# Tuning a minibinder for a Bacteroidota response regulator

The starting design is a helical minibinder of 76 residues, modelled with its first two helices lying against a two-component system response regulator from Bacteroidota, possibly just one domain of that protein.

Target sequence: MKKKLMAIDDEKSIRFILESTFKSDYDIISWDNGLDALNDLQSGNLPDLIICDIEMPQMDGFEFITQVRASGFFDDIPLIMLSGKEDSKDKVRCFETGADDYLLKPFNPKELKARISRRLKSRDMFLERFGN

Starting binder sequence: SVEEEVLEKLEKLVKAFAAAGADWEPLTKAVDAILDAIDEAEDDDDPDSDEKLKAALERVVKELLAEIDEVRRARQ

In silico complex, binder last:
Amino acid sequence: MKKKLMAIDDEKSIRFILESTFKSDYDIISWDNGLDALNDLQSGNLPDLIICDIEMPQMDGFEFITQVRASGFFDDIPLIMLSGKEDSKDKVRCFETGADDYLLKPFNPKELKARISRRLKSRDMFLERFGN
Amino acid sequence: SVEEEVLEKLEKLVKAFAAAGADWEPLTKAVDAILDAIDEAEDDDDPDSDEKLKAALERVVKELLAEIDEVRRARQ
Repeated sequence: MKKKLMAIDDEKSIRFILESTFKSDYDIISWDNGLDALNDLQSGNLPDLIICDIEMPQMDGFEFITQVRASGFFDDIPLIMLSGKEDSKDKVRCFETGADDYLLKPFNPKELKARISRRLKSRDMFLERFGN
Repeated sequence: SVEEEVLEKLEKLVKAFAAAGADWEPLTKAVDAILDAIDEAEDDDDPDSDEKLKAALERVVKELLAEIDEVRRARQ
């Protein structure tokens, strides 16, 4: 059974690229805003990993991470942040808010694939030893 | 339909571009252009819309394949 990815980015081209890149190896679902993605999580449709853009209107990536990590139900899902600008303060803030990884756009799609695989492997190992 | 054929070719192009490890930015611009062209074709009763969409795809394919070739030459 394929691992499930959730991607959140307000740019339709990014959603198309992520879906096209990953759908052969993963079950990927994308959202164009954080609120709808959060509602999907709250309905019980839990992904194995989240890819979330920082710069989004209304609910930005920092607000989204905060909500995910505040939940007792889905607070441990691995989360990779995407940023459109180089800013060491944003990188630090991403990790302090609860992101597991951070990539600056534009990035190498092979690098994103490798980061996703690494985070999913780490989660599987944790769940096998300590999971419920 | 022409739109479905364009989307399938675009998807294959995205996969090839990602496999080559090229920069994300030219890819996003190309995909934006195609998705915008599809939206305009659906909203516009233009008899030339299919030909315009095919032309947009051919331009994007040429540009992205050139980027892929650039990356492959840089690795030699």

The binder's helix 1 covers the target's F16, S20 and K23. Helix 2 runs along the target's K12, S13, I14 and I17, while its first turn and the preceding loop meet the target's P106 to P109. All structures and binding effects here are inferred by computation, not observed in experiments.

## L10->Y

The binder's L10, in helix 1, packs against the target's F16. What happens when it becomes a tyrosine?

Predicted affinity falls sharply, and the candidate has no reliable binding pose. Aromatic rings can pair well, but the space beside F16 is probably too tight for tyrosine.

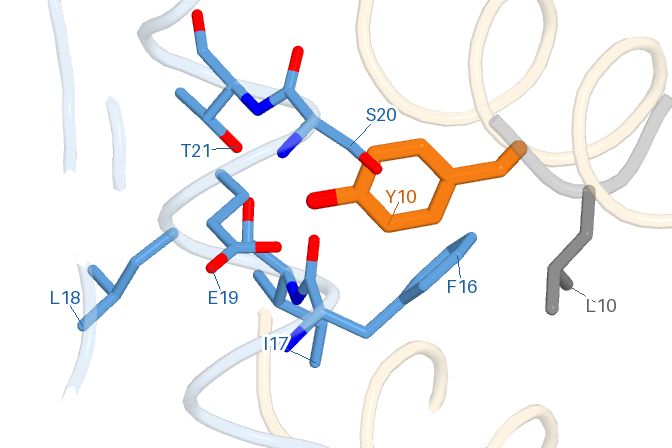
L10->Y, overlaid on the earlier design's pose near the target's F16 to T21, with the old side chain gray, the new one orange and target residues blue. The close-ups each come from a single predicted structure, whose polar contacts are dashed; a bond that most other predictions lack is treated as absent in the text.

## E11->W

The binder's E11 rests on the target's S20 and K23 and forms a salt bridge with that lysine. How does tryptophan fare here?

It ranks far worse, with no trustworthy placement on the target. The mutation removes a charge and adds a large ring, which may be hard to fit against this polar patch.

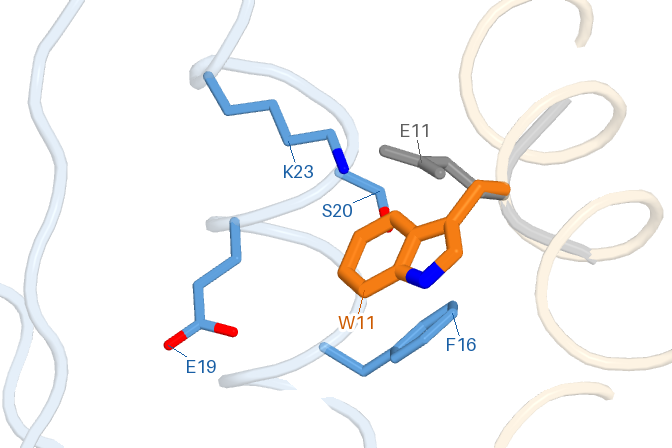
E11->W, overlaid on the earlier design's pose near the target's F16, E19, S20 and K23.

## K15->Q

One turn along helix 1, the binder's K15 leans on the target's S20. What does a neutral glutamine do in its place?

Predicted affinity rises, making this the best design so far. Q15 forms a hydrogen bond to the backbone of S20, which likely anchors the helix more precisely. Shedding a positive charge near the target's K23 may also help.

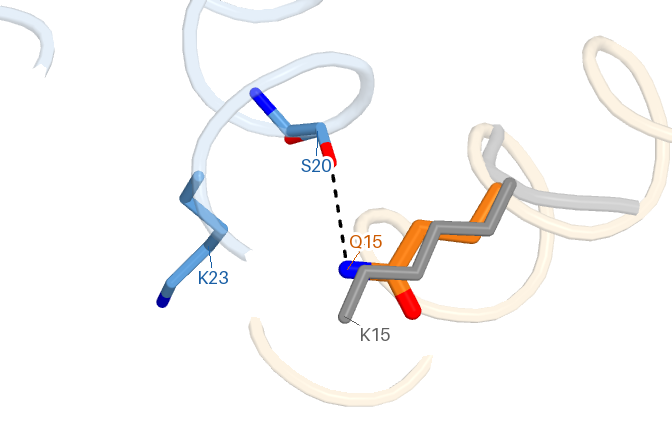
K15->Q beside the target's S20 and K23.

## E11->S

With Q15 carried forward, the binder's E11 still touches the target's S20 and pairs with K23. What if it shrinks to serine?

The mutation is predicted to be harmless but brings no gain, so E11 stays. S11 hydrogen-bonds to both S20 and K23, which may make up for the lost salt bridge.

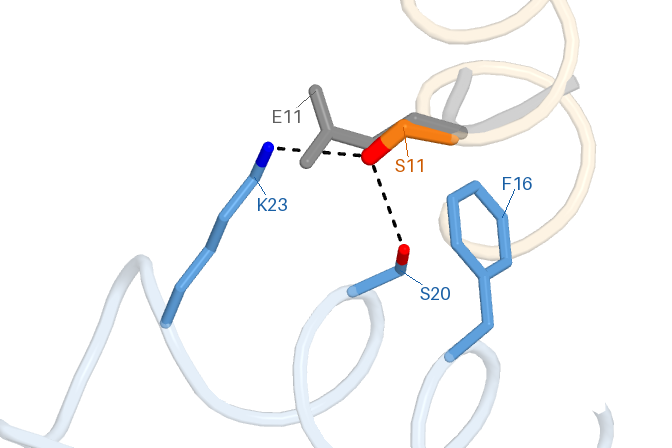
E11->S with the target's F16, S20 and K23.

## L10->I

Isoleucine has the same atoms as the binder's L10, arranged differently. How does it do against the target's F16?

Predicted affinity is lower. I10 still packs on F16, so the contacts alone do not explain the drop. Branching closer to the backbone may suit the helix or the local fit less well.

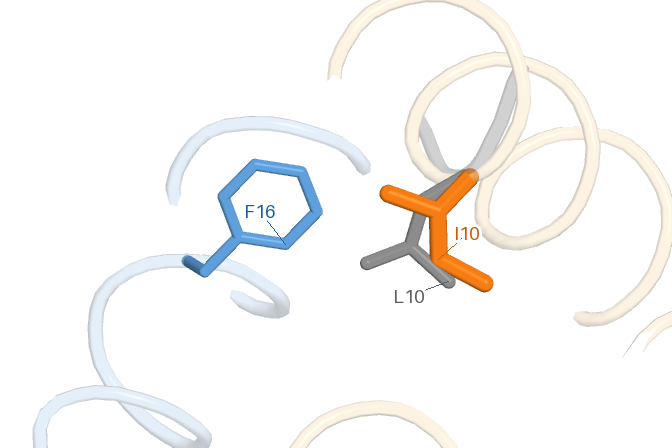
L10->I next to the target's F16.

## L10->H + E11->L

The binder's L10 meets the target's F16, and E11 meets S20 and K23. What comes of putting histidine at 10 and leucine at 11?

Predicted affinity falls steeply, and no dependable pose emerges. A polar ring at a greasy site and a greasy group at a polar site are both plausible causes, and this candidate cannot separate them.

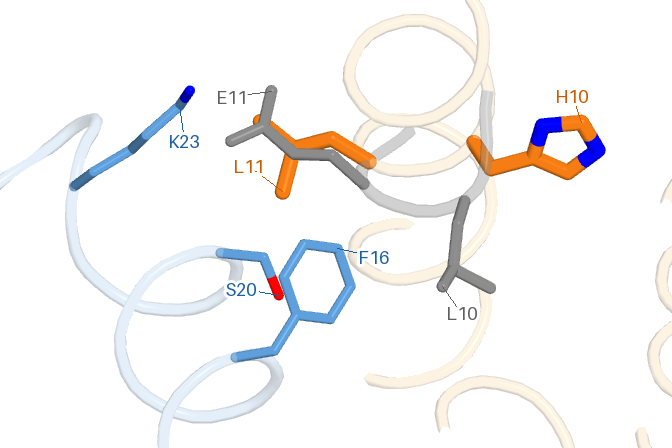
L10->H + E11->L near the target's F16, S20 and K23.

## D36->Y

In helix 2, the binder's D36 forms a salt bridge with the target's K12. What is the effect of tyrosine there?

The candidate ranks about the same, and D36 is kept. Y36 makes no lasting contact with the target. The bridge may be dispensable because the binder's D39 can also pair with K12.

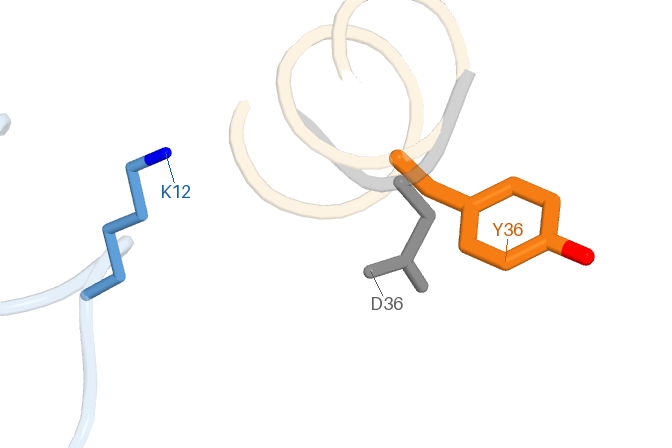
D36->Y near the target's K12.

## W24->S

At the start of helix 2, the binder's W24 packs against the target's I17, L18, P106 and F107. What follows from swapping it for a small serine?

Predicted affinity is higher, and this becomes the best design so far. S24 packs on F107 and hydrogen-bonds to its backbone, and the two residues also bond main chain to main chain. The binder's D23 now touches the target's P106. Removing the ring probably lets the binder settle closer to this loop, a reminder that a residue with many contacts can still be in the way.

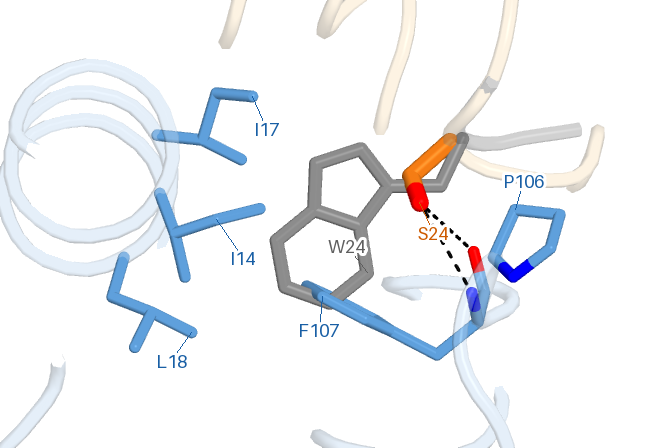
W24->S among the target's I14, I17, L18, P106 and F107.

## E11->S

The binder now carries S24, and its E11 retains the contact with the target's S20 and the bridge to K23. How does serine at 11 behave in this setting?

Predicted affinity is again essentially unchanged, so E11 remains. S11 hydrogen-bonds to S20 and K23 and also touches the target's F16. A small polar group seems to serve as well as the charge.

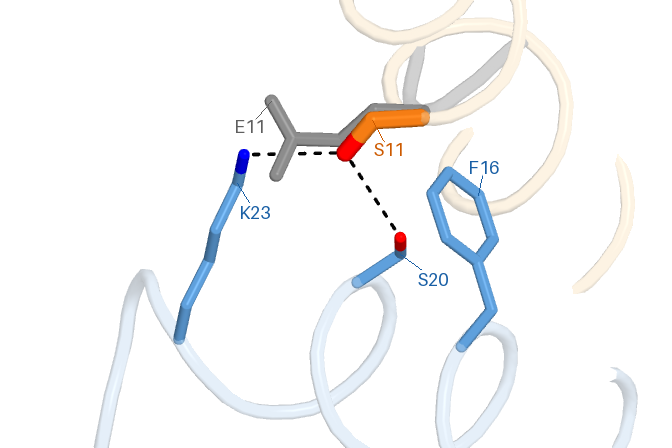
E11->S alongside the target's F16, S20 and K23.

## D32->L

The binder's D32, midway along helix 2, hydrogen-bonds to the target's S13. What happens with leucine, which cannot make that side-chain bond?

The swap is predicted to be harmless, with no advantage, and is not carried forward. L32 packs against the target's K12 instead, perhaps offsetting the lost bond.

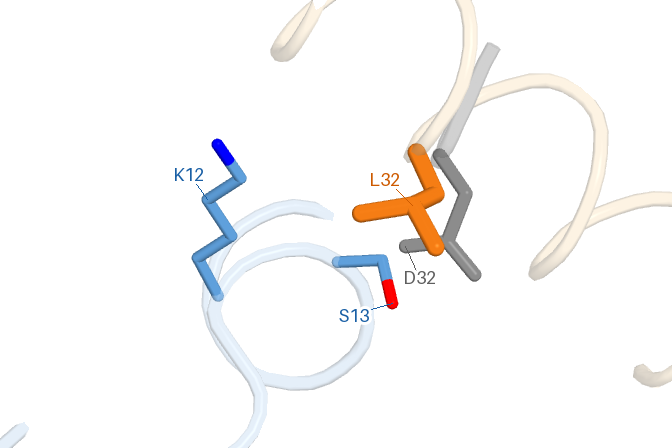
D32->L with the target's K12 and S13.

## E11->Y

Tyrosine offers a hydroxyl on an aromatic ring. How does it do in place of the binder's E11, against the target's S20 and K23?

Predicted affinity is far lower, and the binder cannot be placed with confidence. Since serine is tolerated while tryptophan and tyrosine are not, bulk is a likelier cause than the missing charge.

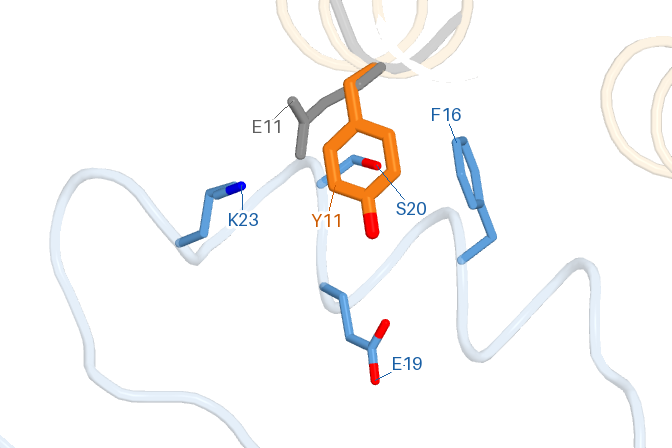
E11->Y, overlaid on the earlier design's pose near the target's F16, E19, S20 and K23.

## Q15->L

The binder's Q15 hydrogen-bonds to the backbone of the target's S20. Where does leucine at this position leave the design?

It ranks worse. L15 only grazes the target's S20 and T21, and its side chain cannot form a hydrogen bond. This supports the idea that glutamine's amide matters.

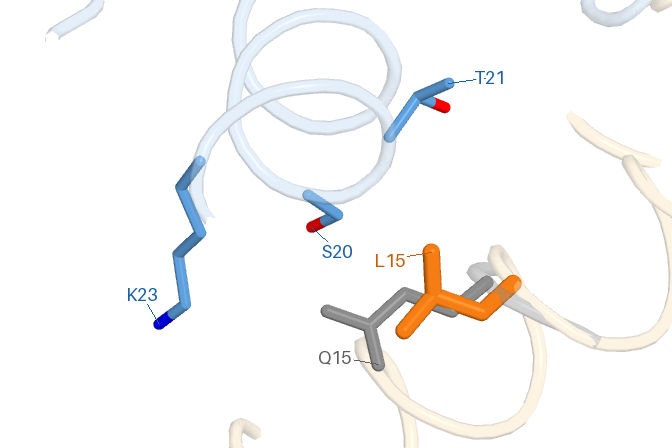
Q15->L near the target's S20, T21 and K23.

## G21->A + L35->W

The binder's loop residue G21 makes a backbone hydrogen bond to the target's N108, and L35 in helix 2 packs on the target's K12. What if both grow, to alanine and tryptophan?

The pair is predicted to be very harmful and leaves no convincing pose. The loop may need a backbone shape that favors glycine, or tryptophan may crowd the target. Either or both could be responsible.

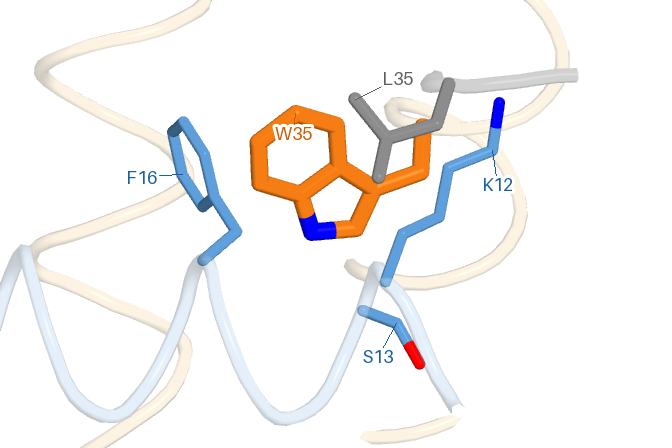
L35->W, overlaid on the earlier design's pose near the target's K12, S13 and F16.

## D23->N + T28->I

The binder's D23, in the loop, rests on the target's P106, while T28 in helix 2 only brushes the target's S13, I14 and I17. What do asparagine and isoleucine do together?

Predicted affinity rises, and the candidate takes over as the best design so far. N23 stays against P106 and adds a hydrogen bond to its backbone. I28 packs on I14, I17 and P106, and the binder's S24 shifts its packing from the target's F107 to P109. Asparagine supplies a donor that aspartate lacks, and isoleucine suits a nonpolar patch, but the gain cannot be assigned to either alone.

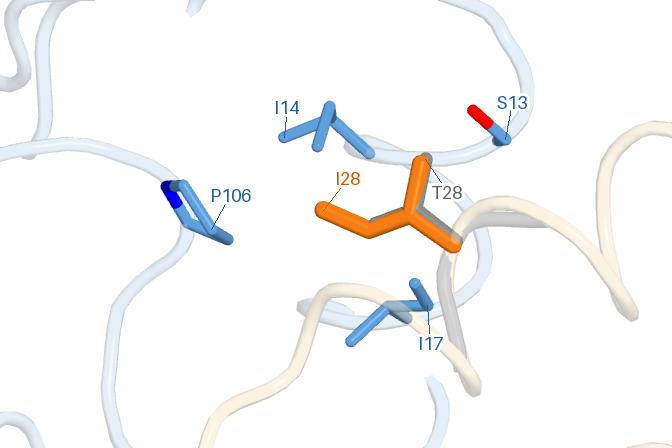
T28->I among the target's S13, I14, I17 and P106.

## Q15->S + D39->E

The binder's Q15 bonds to the backbone of the target's S20, and D39 forms a salt bridge with the target's K12. What is the result of shortening the first to serine and lengthening the second to glutamate?

Predicted affinity falls. E39 keeps the bridge, whereas S15 makes only faint contact with S20. Serine may be too short to reach the backbone, though a cost from E39 cannot be excluded.

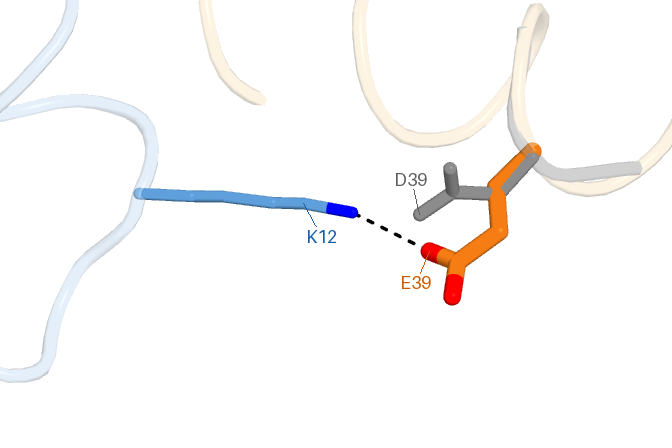
D39->E beside the target's K12.

## L10->Y + E11->M

The binder's L10 still sits on the target's F16, with E11 against S20 and K23. How does tyrosine at 10 fare alongside a flexible methionine at 11?

The candidate ranks far worse. Y10 has no stable target contact, and M11 packs on S20 and K23 without a salt bridge. Farther away, the binder's N23 loses its hydrogen bond to the target's P106, and D39 loses its bridge to the target's K12, suggesting that the binder shifts. Tyrosine is the likelier cause, given its earlier result alone.

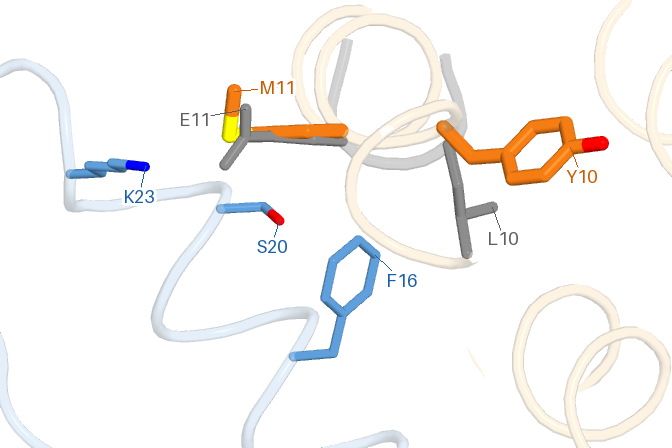
L10->Y + E11->M near the target's F16, S20 and K23.

## A19->E + I34->V

The binder's A19, at the end of helix 1, scarcely reaches the target's K110, and I34 in helix 2 has no persistent target contact. What do glutamate and valine change?

Predicted affinity holds about level, and neither mutation is kept. E19 forms a salt bridge with the target's K113, while V34 stays out of contact. An exposed bridge may add little because water competes for both charges.

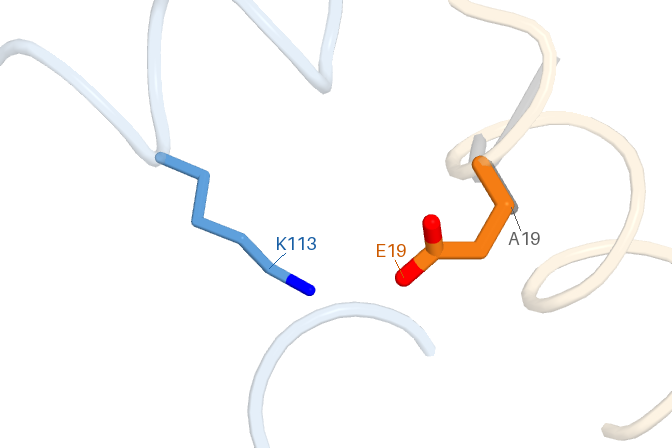
A19->E with the target's K113.

## The resulting design

The best design overall carries K15->Q + D23->N + W24->S + T28->I. It ranks far better than the start, and its interface is predicted with confidence.

Final binder sequence: SVEEEVLEKLEKLVQAFAAAGANSEPLIKAVDAILDAIDEAEDDDDPDSDEKLKAALERVVKELLAEIDEVRRARQ

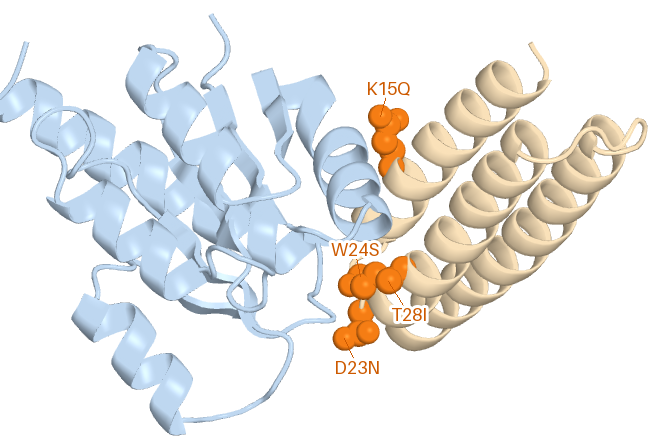
The whole final complex, with the target pale blue, the binder pale orange and the side chains that differ from the start as orange spheres.

## What this target wants from a binder

The predictions favor a nonpolar center over the target's I14, F16 and I17, supplied by the binder's L7, L10, V14, L27, I28, V31 and L35. Of these, position 10 is the best tested, and it prefers leucine even to isoleucine.

Around that center, the models favor hydrogen bonds to the target's backbone, from the binder's Q15 to S20, N23 to P106 and a small S24 to F107. The support for N23 and I28 applies to them as a pair. Binder position 11 accepts glutamate or serine, while D32 and D36 can each be replaced at little predicted cost, and an added salt bridge at 19 comes with no clear gain.

The predictions argue against aromatic rings at binder positions 10 and 11, leucine at 15, tryptophan at 24, and enlarging G21 and L35 together.